# Side-chain changes in a minibinder for a LacI-family regulator

The target was a LacI-family transcriptional regulator from Bifidobacterium.

Target sequence: MIATQYLISLGHRRIAVITGPTNSQSSQARLSGYMATLQKSGISADPHLIKVGDYVSDKAYKAACNLLEMREQDRPTAIFAFNDLVAINVYRAARQHGISLPEQLSIIGFDDVYPAASMCPSLTTIRQPFDLIARQCINLILEAREGKVEQNYFIFPTQLVERESCVSPARP

Starting binder sequence: SNKTRAELAQELYDRIYAASDEELDELAEDLAAFAEMQKAQHGEVHGEITEDGNVYIPVSNAEGLLEDFAEYLDAR

Folding the sequences together gives this model.
Amino acid sequence: MIATQYLISLGHRRIAVITGPTNSQSSQARLSGYMATLQKSGISADPHLIKVGDYVSDKAYKAACNLLEMREQDRPTAIFAFNDLVAINVYRAARQHGISLPEQLSIIGFDDVYPAASMCPSLTTIRQPFDLIARQCINLILEAREGKVEQNYFIFPTQLVERESCVSPARP
Amino acid sequence: SNKTRAELAQELYDRIYAASDEELDELAEDLAAFAEMQKAQHGEVHGEITEDGNVYIPVSNAEGLLEDFAEYLDAR
Repeated sequence: MIATQYLISLGHRRIAVITGPTNSQSSQARLSGYMATLQKSGISADPHLIKVGDYVSDKAYKAACNLLEMREQDRPTAIFAFNDLVAINVYRAARQHGISLPEQLSIIGFDDVYPAASMCPSLTTIRQPFDLIARQCINLILEAREGKVEQNYFIFPTQLVERESCVSPARP
Repeated sequence: SNKTRAELAQELYDRIYAASDEELDELAEDLAAFAEMQKAQHGEVHGEITEDGNVYIPVSNAEGLLEDFAEYLDAR
């Protein structure tokens, strides 16, 4: 939801996704969030803008190429790559097709893993709080020693990390 | 190593119990880096992303992460 809502807030309407494996529960949840956010904003989902990348570099690259080879008026103005490794392959496809980032295509990723900040343009993405998760794991062990653990699960918010890879589209 | 996954995990837990605050900070940084690396290599190994964008982590998944980390530390 956060990634798609952010792109809509910038004025994007032709938003593509490159998903993880179809059997991934997290990928299905992100796809459901994408669909729900489009519906809430009055945007019809277009199956041609939904591609499966499987978190595999070759498939992600081919999926991105397919999206970018559409006619300019039909081509997405933004791609939500379901992880940052998929996003790297969208950058590769954009470079191969002479598409200027972020001016002609906005890209948002997911995870905020090591290379995101170093990409050119630097990648806007959704940060998983690995530092908070690690701290909670250590606290779990310390609290277990003291007999204090009563929780069965933990919930952490993710956070949009705005960088340079997303702008308002020149044309909707 | 000849140690079982449970033995390695217990050694990590004993290390956590004995650690100074500075040592816990360093361990937390190492664990965070390990979790990030594991996510990058394996996708969705620590928890599930909810539709509203939260990370949901069962305690059993947190325990699994610690056990994986203990094995990683032993192997390097």

All structures and effects on binding described here were computed, not measured.

## K39L/I57L

Binder K39, in the second helix, lay against target F130 and formed a salt bridge with D111. Binder I57, in the second strand, touched target I133 and F156 and paired its backbone with F154.

The changes were predicted to enhance binding, and this candidate became the working design. L39 kept both neighbours without the salt bridge, while L57 kept F156 and the backbone pairing but lost I133. Binder V55 also settled against target F156. A charge at position 39 thus seemed dispensable, though neither change could be credited alone.

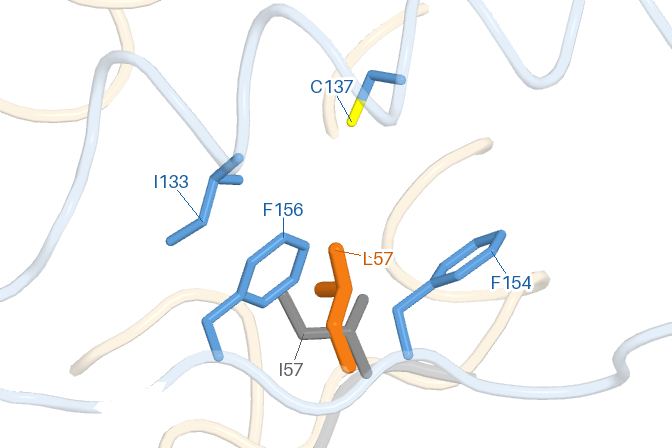
I57L beside target I133, C137, F154 and F156, with the old side chain gray, the new one orange and the target's residues blue. Only one of the repeated predictions is pictured each time, with dashes for its possible hydrogen bonds; the text goes by what most predictions agree on, which may be fewer bonds.

## N2S/Y17L/E48Q

Binder N2 had no steady partner, Y17 rested on target I141 and R145, and E48 lay against target Q25.

The candidate was predicted to preserve affinity, and the working design stayed as it was. S2 remained free, L17 added target L142, and Q48 hydrogen-bonded to Q25. Leucine apparently covered this largely nonpolar patch about as well as tyrosine.

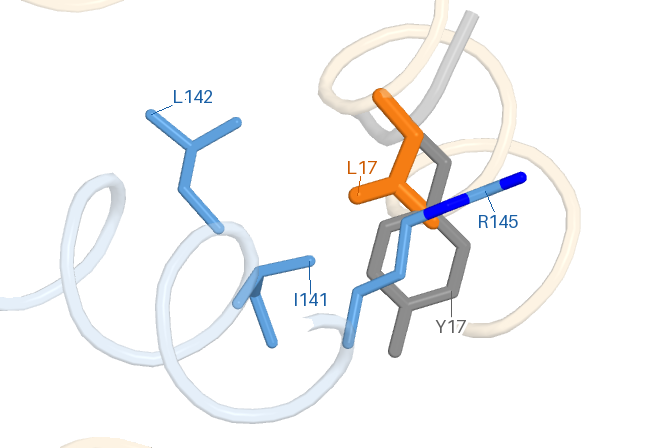
Y17L with target I141, L142 and R145.

## D25Y/L27W/Y56W

Binder D25 formed a salt bridge with target R135, L27 grazed target I138, and Y56 lay across target Y153 and I155.

In the model, these changes left the binder worse at binding, and they were dropped. Y25 only brushed R135, while both tryptophans reached the same partners as their predecessors. The lost salt bridge or the unproductive bulk could have been responsible; this candidate did not separate them.

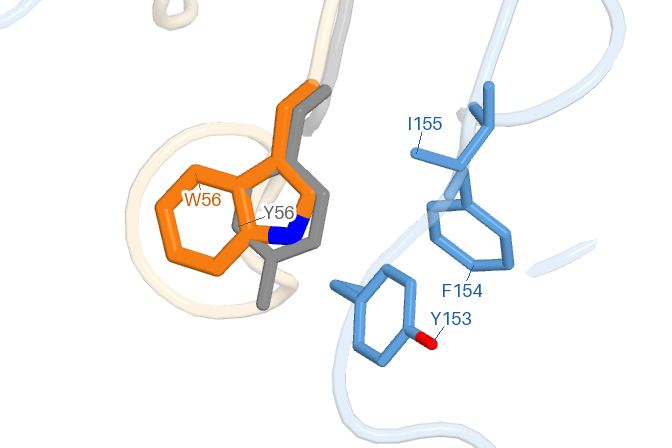
Y56W with target Y153, F154 and I155.

## L27K/A28V/L57A

Binder L27 sat at the edge of target I138, A28 touched target R135, and L57 engaged target F154 and F156.

The computed effect on binding was unfavorable, so the working design stood. V28 added target A134 and I138, K27 stayed peripheral, and A57 retained its partners. The contacts did not explain the decline, although alanine may have underfilled the space by F156, or lysine may have been poorly suited to the vicinity of I138.

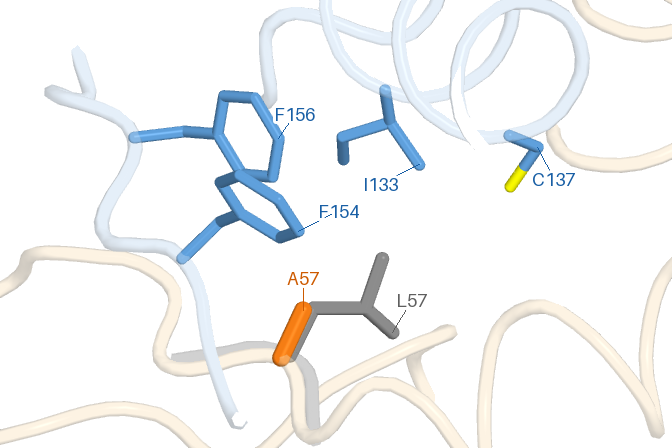
L57A with target I133, C137, F154 and F156.

## L24K/V45L/E63T

These binder residues made only glancing contacts: L24 with target R135, I138 and L142, V45 with target S26 and Q128, and E63 with target L140.

Predicted binding was essentially unaffected, and the changes were not kept. K24 leaned on I138, presumably through its aliphatic stem, while L45 and T63 remained at the fringe, perhaps too loosely engaged to matter.

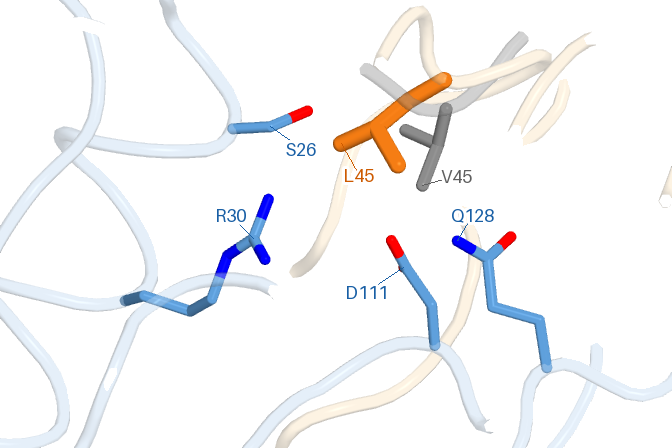
V45L with target S26, R30, D111 and Q128.

## L39S/E48H

Binder L39 sat against target D111 and F130, and E48, in the first strand, against target Q25.

Affinity was predicted to stay about level with the working design, which was retained. S39 hydrogen-bonded to target D111 and Q128 while still touching F130, and H48 kept Q25. Binder Y56 lost target I155. The new polar bonds may only have repaid the cost of shedding water and giving up nonpolar surface.

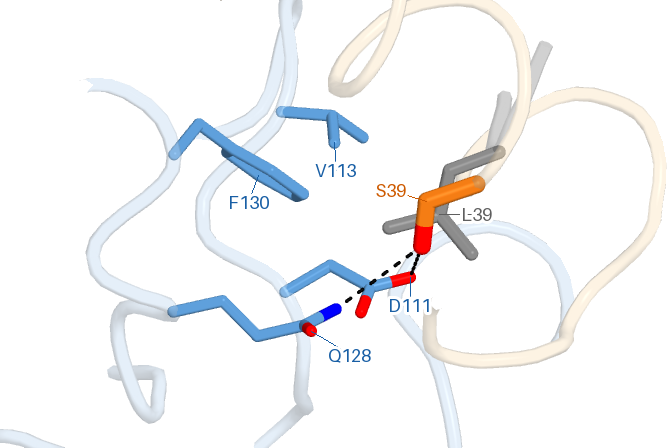
L39S with target D111, V113, Q128 and F130.

## L27F/L39T/E63Y

Binder L27 skimmed target I138, L39 touched target D111 and F130, and E63, in the third helix, scarcely reached target L140.

The modelled binder appeared better at binding, and this candidate became the working design. F27 remained marginal and T39 kept the same neighbours, but Y63 now lay on target L140 and I141. An aromatic ring should suit that hydrophobic helix face better than a carboxylate, making it a plausible, though unisolated, source of the gain.

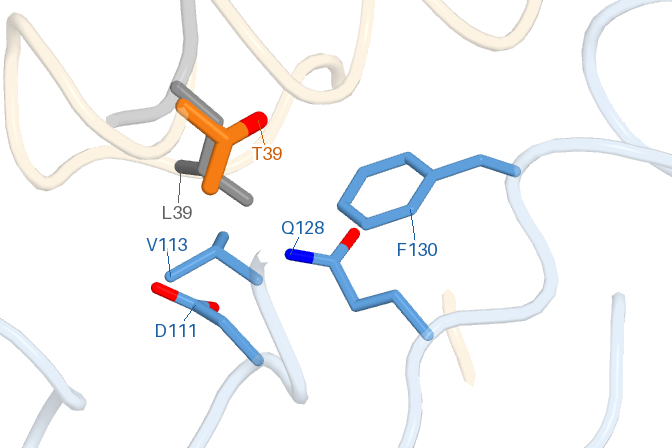
L39T with target D111, V113, Q128 and F130.

## Y17F/L31K/E44D

Binder Y17 touched target I141 and R145, with a backbone hydrogen bond to the latter. L31 rested on target A134, and loop residue E44 on target Y55.

The predicted effect was unfavorable, and the changes were discarded. F17 kept its neighbours but lost the hydrogen bond, whereas D44 gained one to target S26 and a salt bridge to R30. K31 still faced A134, and placing a charge on that nonpolar surface may have outweighed the polar gains.

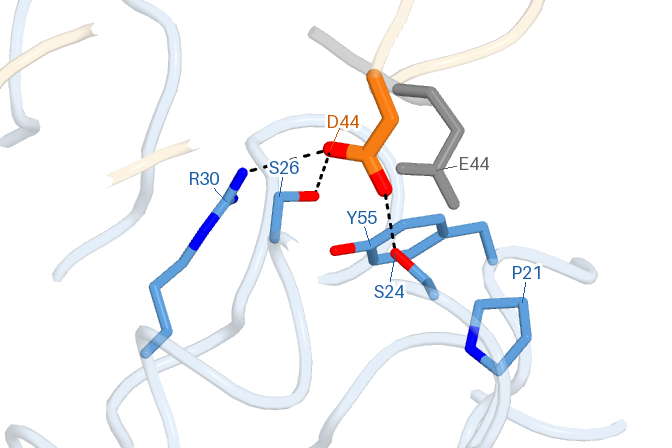
E44D with target P21, S24, S26, R30 and Y55.

## F27I/L31F/V59P

Binder F27 grazed target I138, and L31 touched target A134. V59 contacted target L140, N152 and F154, pairing its backbone with N152.

Computed binding was little changed, and the working design stood. I27 met I138 more fully, and F31 extended to target C137 and I138. P59, which has no amide hydrogen, lost the backbone bond and touched only N152. Better helix packing may have offset that loss.

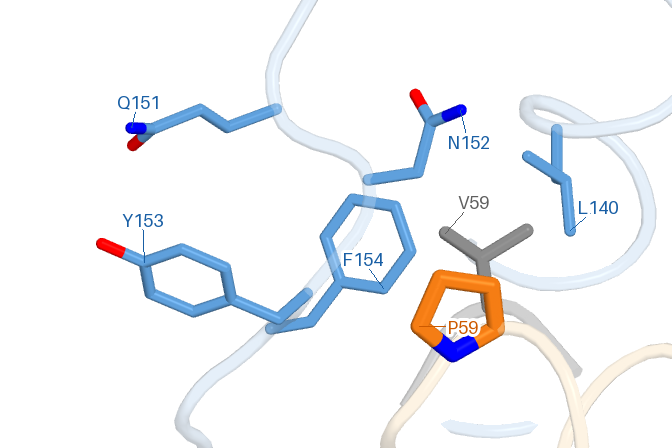
V59P with target L140, N152 and F154.

## G53D/Y56F/L57Y

Along the binder's second strand, the G53 backbone hydrogen-bonded to target T158, Y56 touched target Y153, and L57 engaged target F154 and F156.

This candidate was expected to match the working design in affinity and was not adopted. D53 added hydrogen bonds to the backbones of target I2 and T158, F56 reached target I155, and Y57 spread over target I133, F154 and F156. Position 57 seemed to have room for a ring, but the extra contacts brought no evident net benefit.

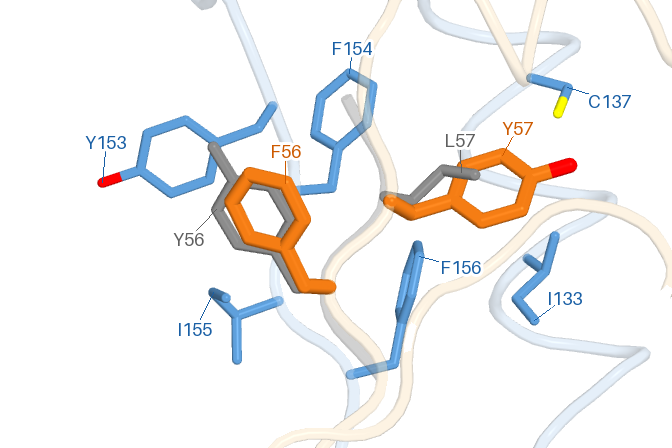
L57Y and Y56F with target I133, Y153, F154, I155 and F156.

## E36R/T39S

Binder E36 lay over target V113 and F130 and hydrogen-bonded to the Y114 backbone. One helical turn along, T39 touched target D111 and F130.

In the model, the pair left the binder worse at binding and was set aside. R36 kept only F130, while S39 hydrogen-bonded to D111 and stayed against F130. Since serine had been tolerated at 39 earlier, arginine was the likelier cause: it cannot replace glutamate as a hydrogen-bond acceptor. Losing the threonine methyl may also have contributed.

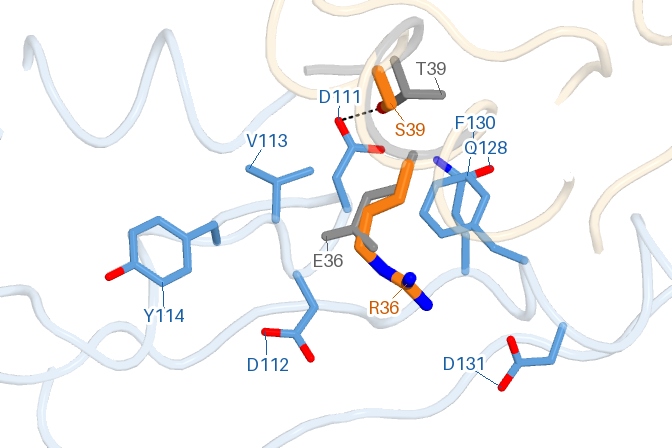
E36R and T39S with target D111, V113, Y114 and F130.

## L24Q/G43L/Y63W

Binder L24 lightly brushed target R135, I138 and L142, and loop residue G43 skirted target Y55 and N83. Y63 covered target L140 and I141.

The modelled effect on binding was unfavorable, and nothing was carried forward. Q24 touched L142 and W63 added target A144, but L43 had no stable partner. Binder I16 and Y17 lost target L142 and I141, respectively, and E36 lost its bond to target Y114. Replacing the flexible glycine or enlarging the ring may have shifted the binder's seating.

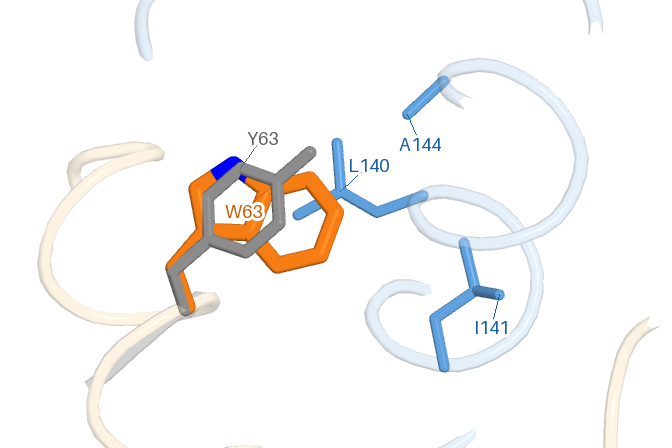
Y63W with target L140, I141 and A144.

## T39V/V45P/V59S

Binder T39 touched target D111 and F130, and V45 touched target Q128. V59 lay against target L140, F154 and N152, its backbone partner.

Predicted binding was enhanced, and this candidate became the working design. V39 kept the same neighbours, and P45 moved against target S26. S59 gave up L140 and F154 but retained the backbone pairing and added a side-chain hydrogen bond to the N152 backbone. That bond, a stiffer loop or a less polar group beside F130 could each have helped.

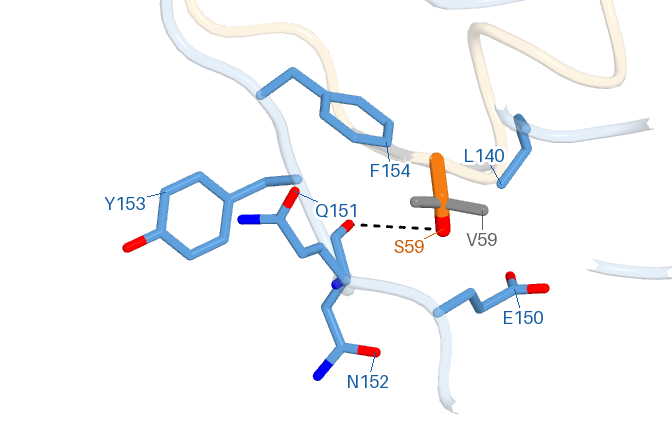
V59S with target L140, Q151, N152 and F154.

## A28D/A32V/Y63I

Binder A28 was just within reach of target A134, R135 and I138. A32 touched target F130, and Y63 covered target L140 and I141.

Compared with the working design, the candidate was predicted to reduce affinity and was dropped. D28 formed a salt bridge with R135 and V32 added target D131 and A134, but I63 lost I141. Binder I16 also lost I141, and E36 its bond to target Y114. Larger residues at the alanine sites may have displaced the helix, or the missing ring may have mattered.

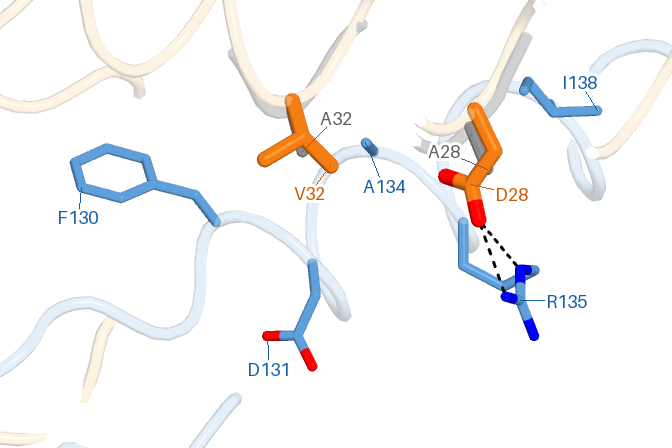
A28D and A32V with target F130, D131, A134, R135 and I138.

## D25Y/A40R

Binder D25 held its salt bridge to target R135, and A40 rested on target V113.

The modelled binder appeared no better or worse at binding, so the working design stayed. Y25 had no steady contact, while R40 reached target Y114 as well as V113. Either the salt bridge contributed little, or the arginine compensated for its loss.

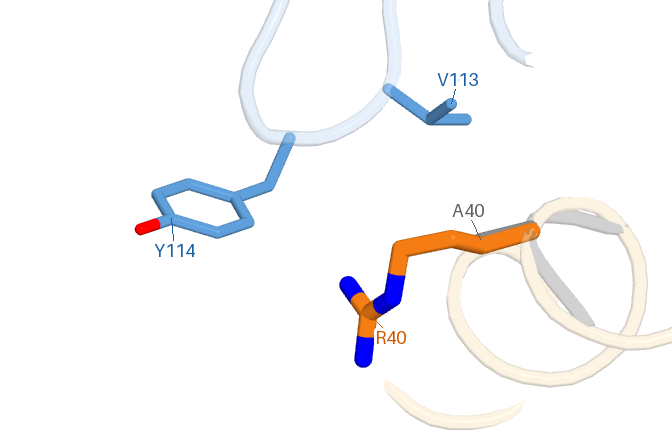
A40R with target V113 and Y114.

## The final design

The best design combined L27F/K39V/V45P/I57L/V59S/E63Y. It was predicted to bind far better than the starting design, with a confidently modelled interface.

Final binder sequence: SNKTRAELAQELYDRIYAASDEELDEFAEDLAAFAEMQVAQHGEPHGEITEDGNVYLPSSNAYGLLEDFAEYLDAR

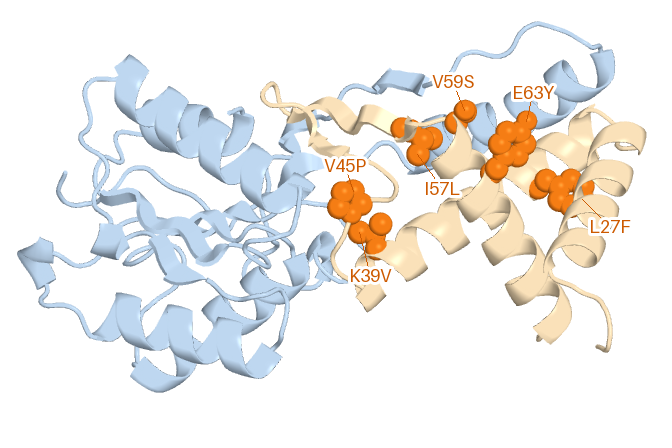
The whole final complex, with the target pale blue, the binder pale orange and side chains that differ from the start as orange spheres.

## What this target wants from a binder

The predictions favored backbone pairing with the target's F156, F154 and N152, supplied by binder V55, L57 and S59. Leucine at 57 and a small hydrogen-bonding residue at 59 suited this edge. On the target helix running through A134 to L142, they favored nonpolar cover from binder Y13, I16, Y17, L31, Y63 and L66.

Around target D111, V113 and F130, the preferred arrangement was a small residue at binder 32, a compact uncharged one at 39 and glutamate at 36. Every candidate that lost the bond from position 36 to the target Y114 backbone had weaker predicted binding. The following binder loop did best with G43, E44 and P45, facing target N83, Y55, S24 and S26.

The predictions argued against lysine at binder 27 or 31, arginine at 36, leucine at 43, alanine at 57 and tryptophan at 27, 56 or 63, although each was seen only alongside other changes. New salt bridges or extra contacts did not guarantee better predicted binding, particularly when established interactions were lost.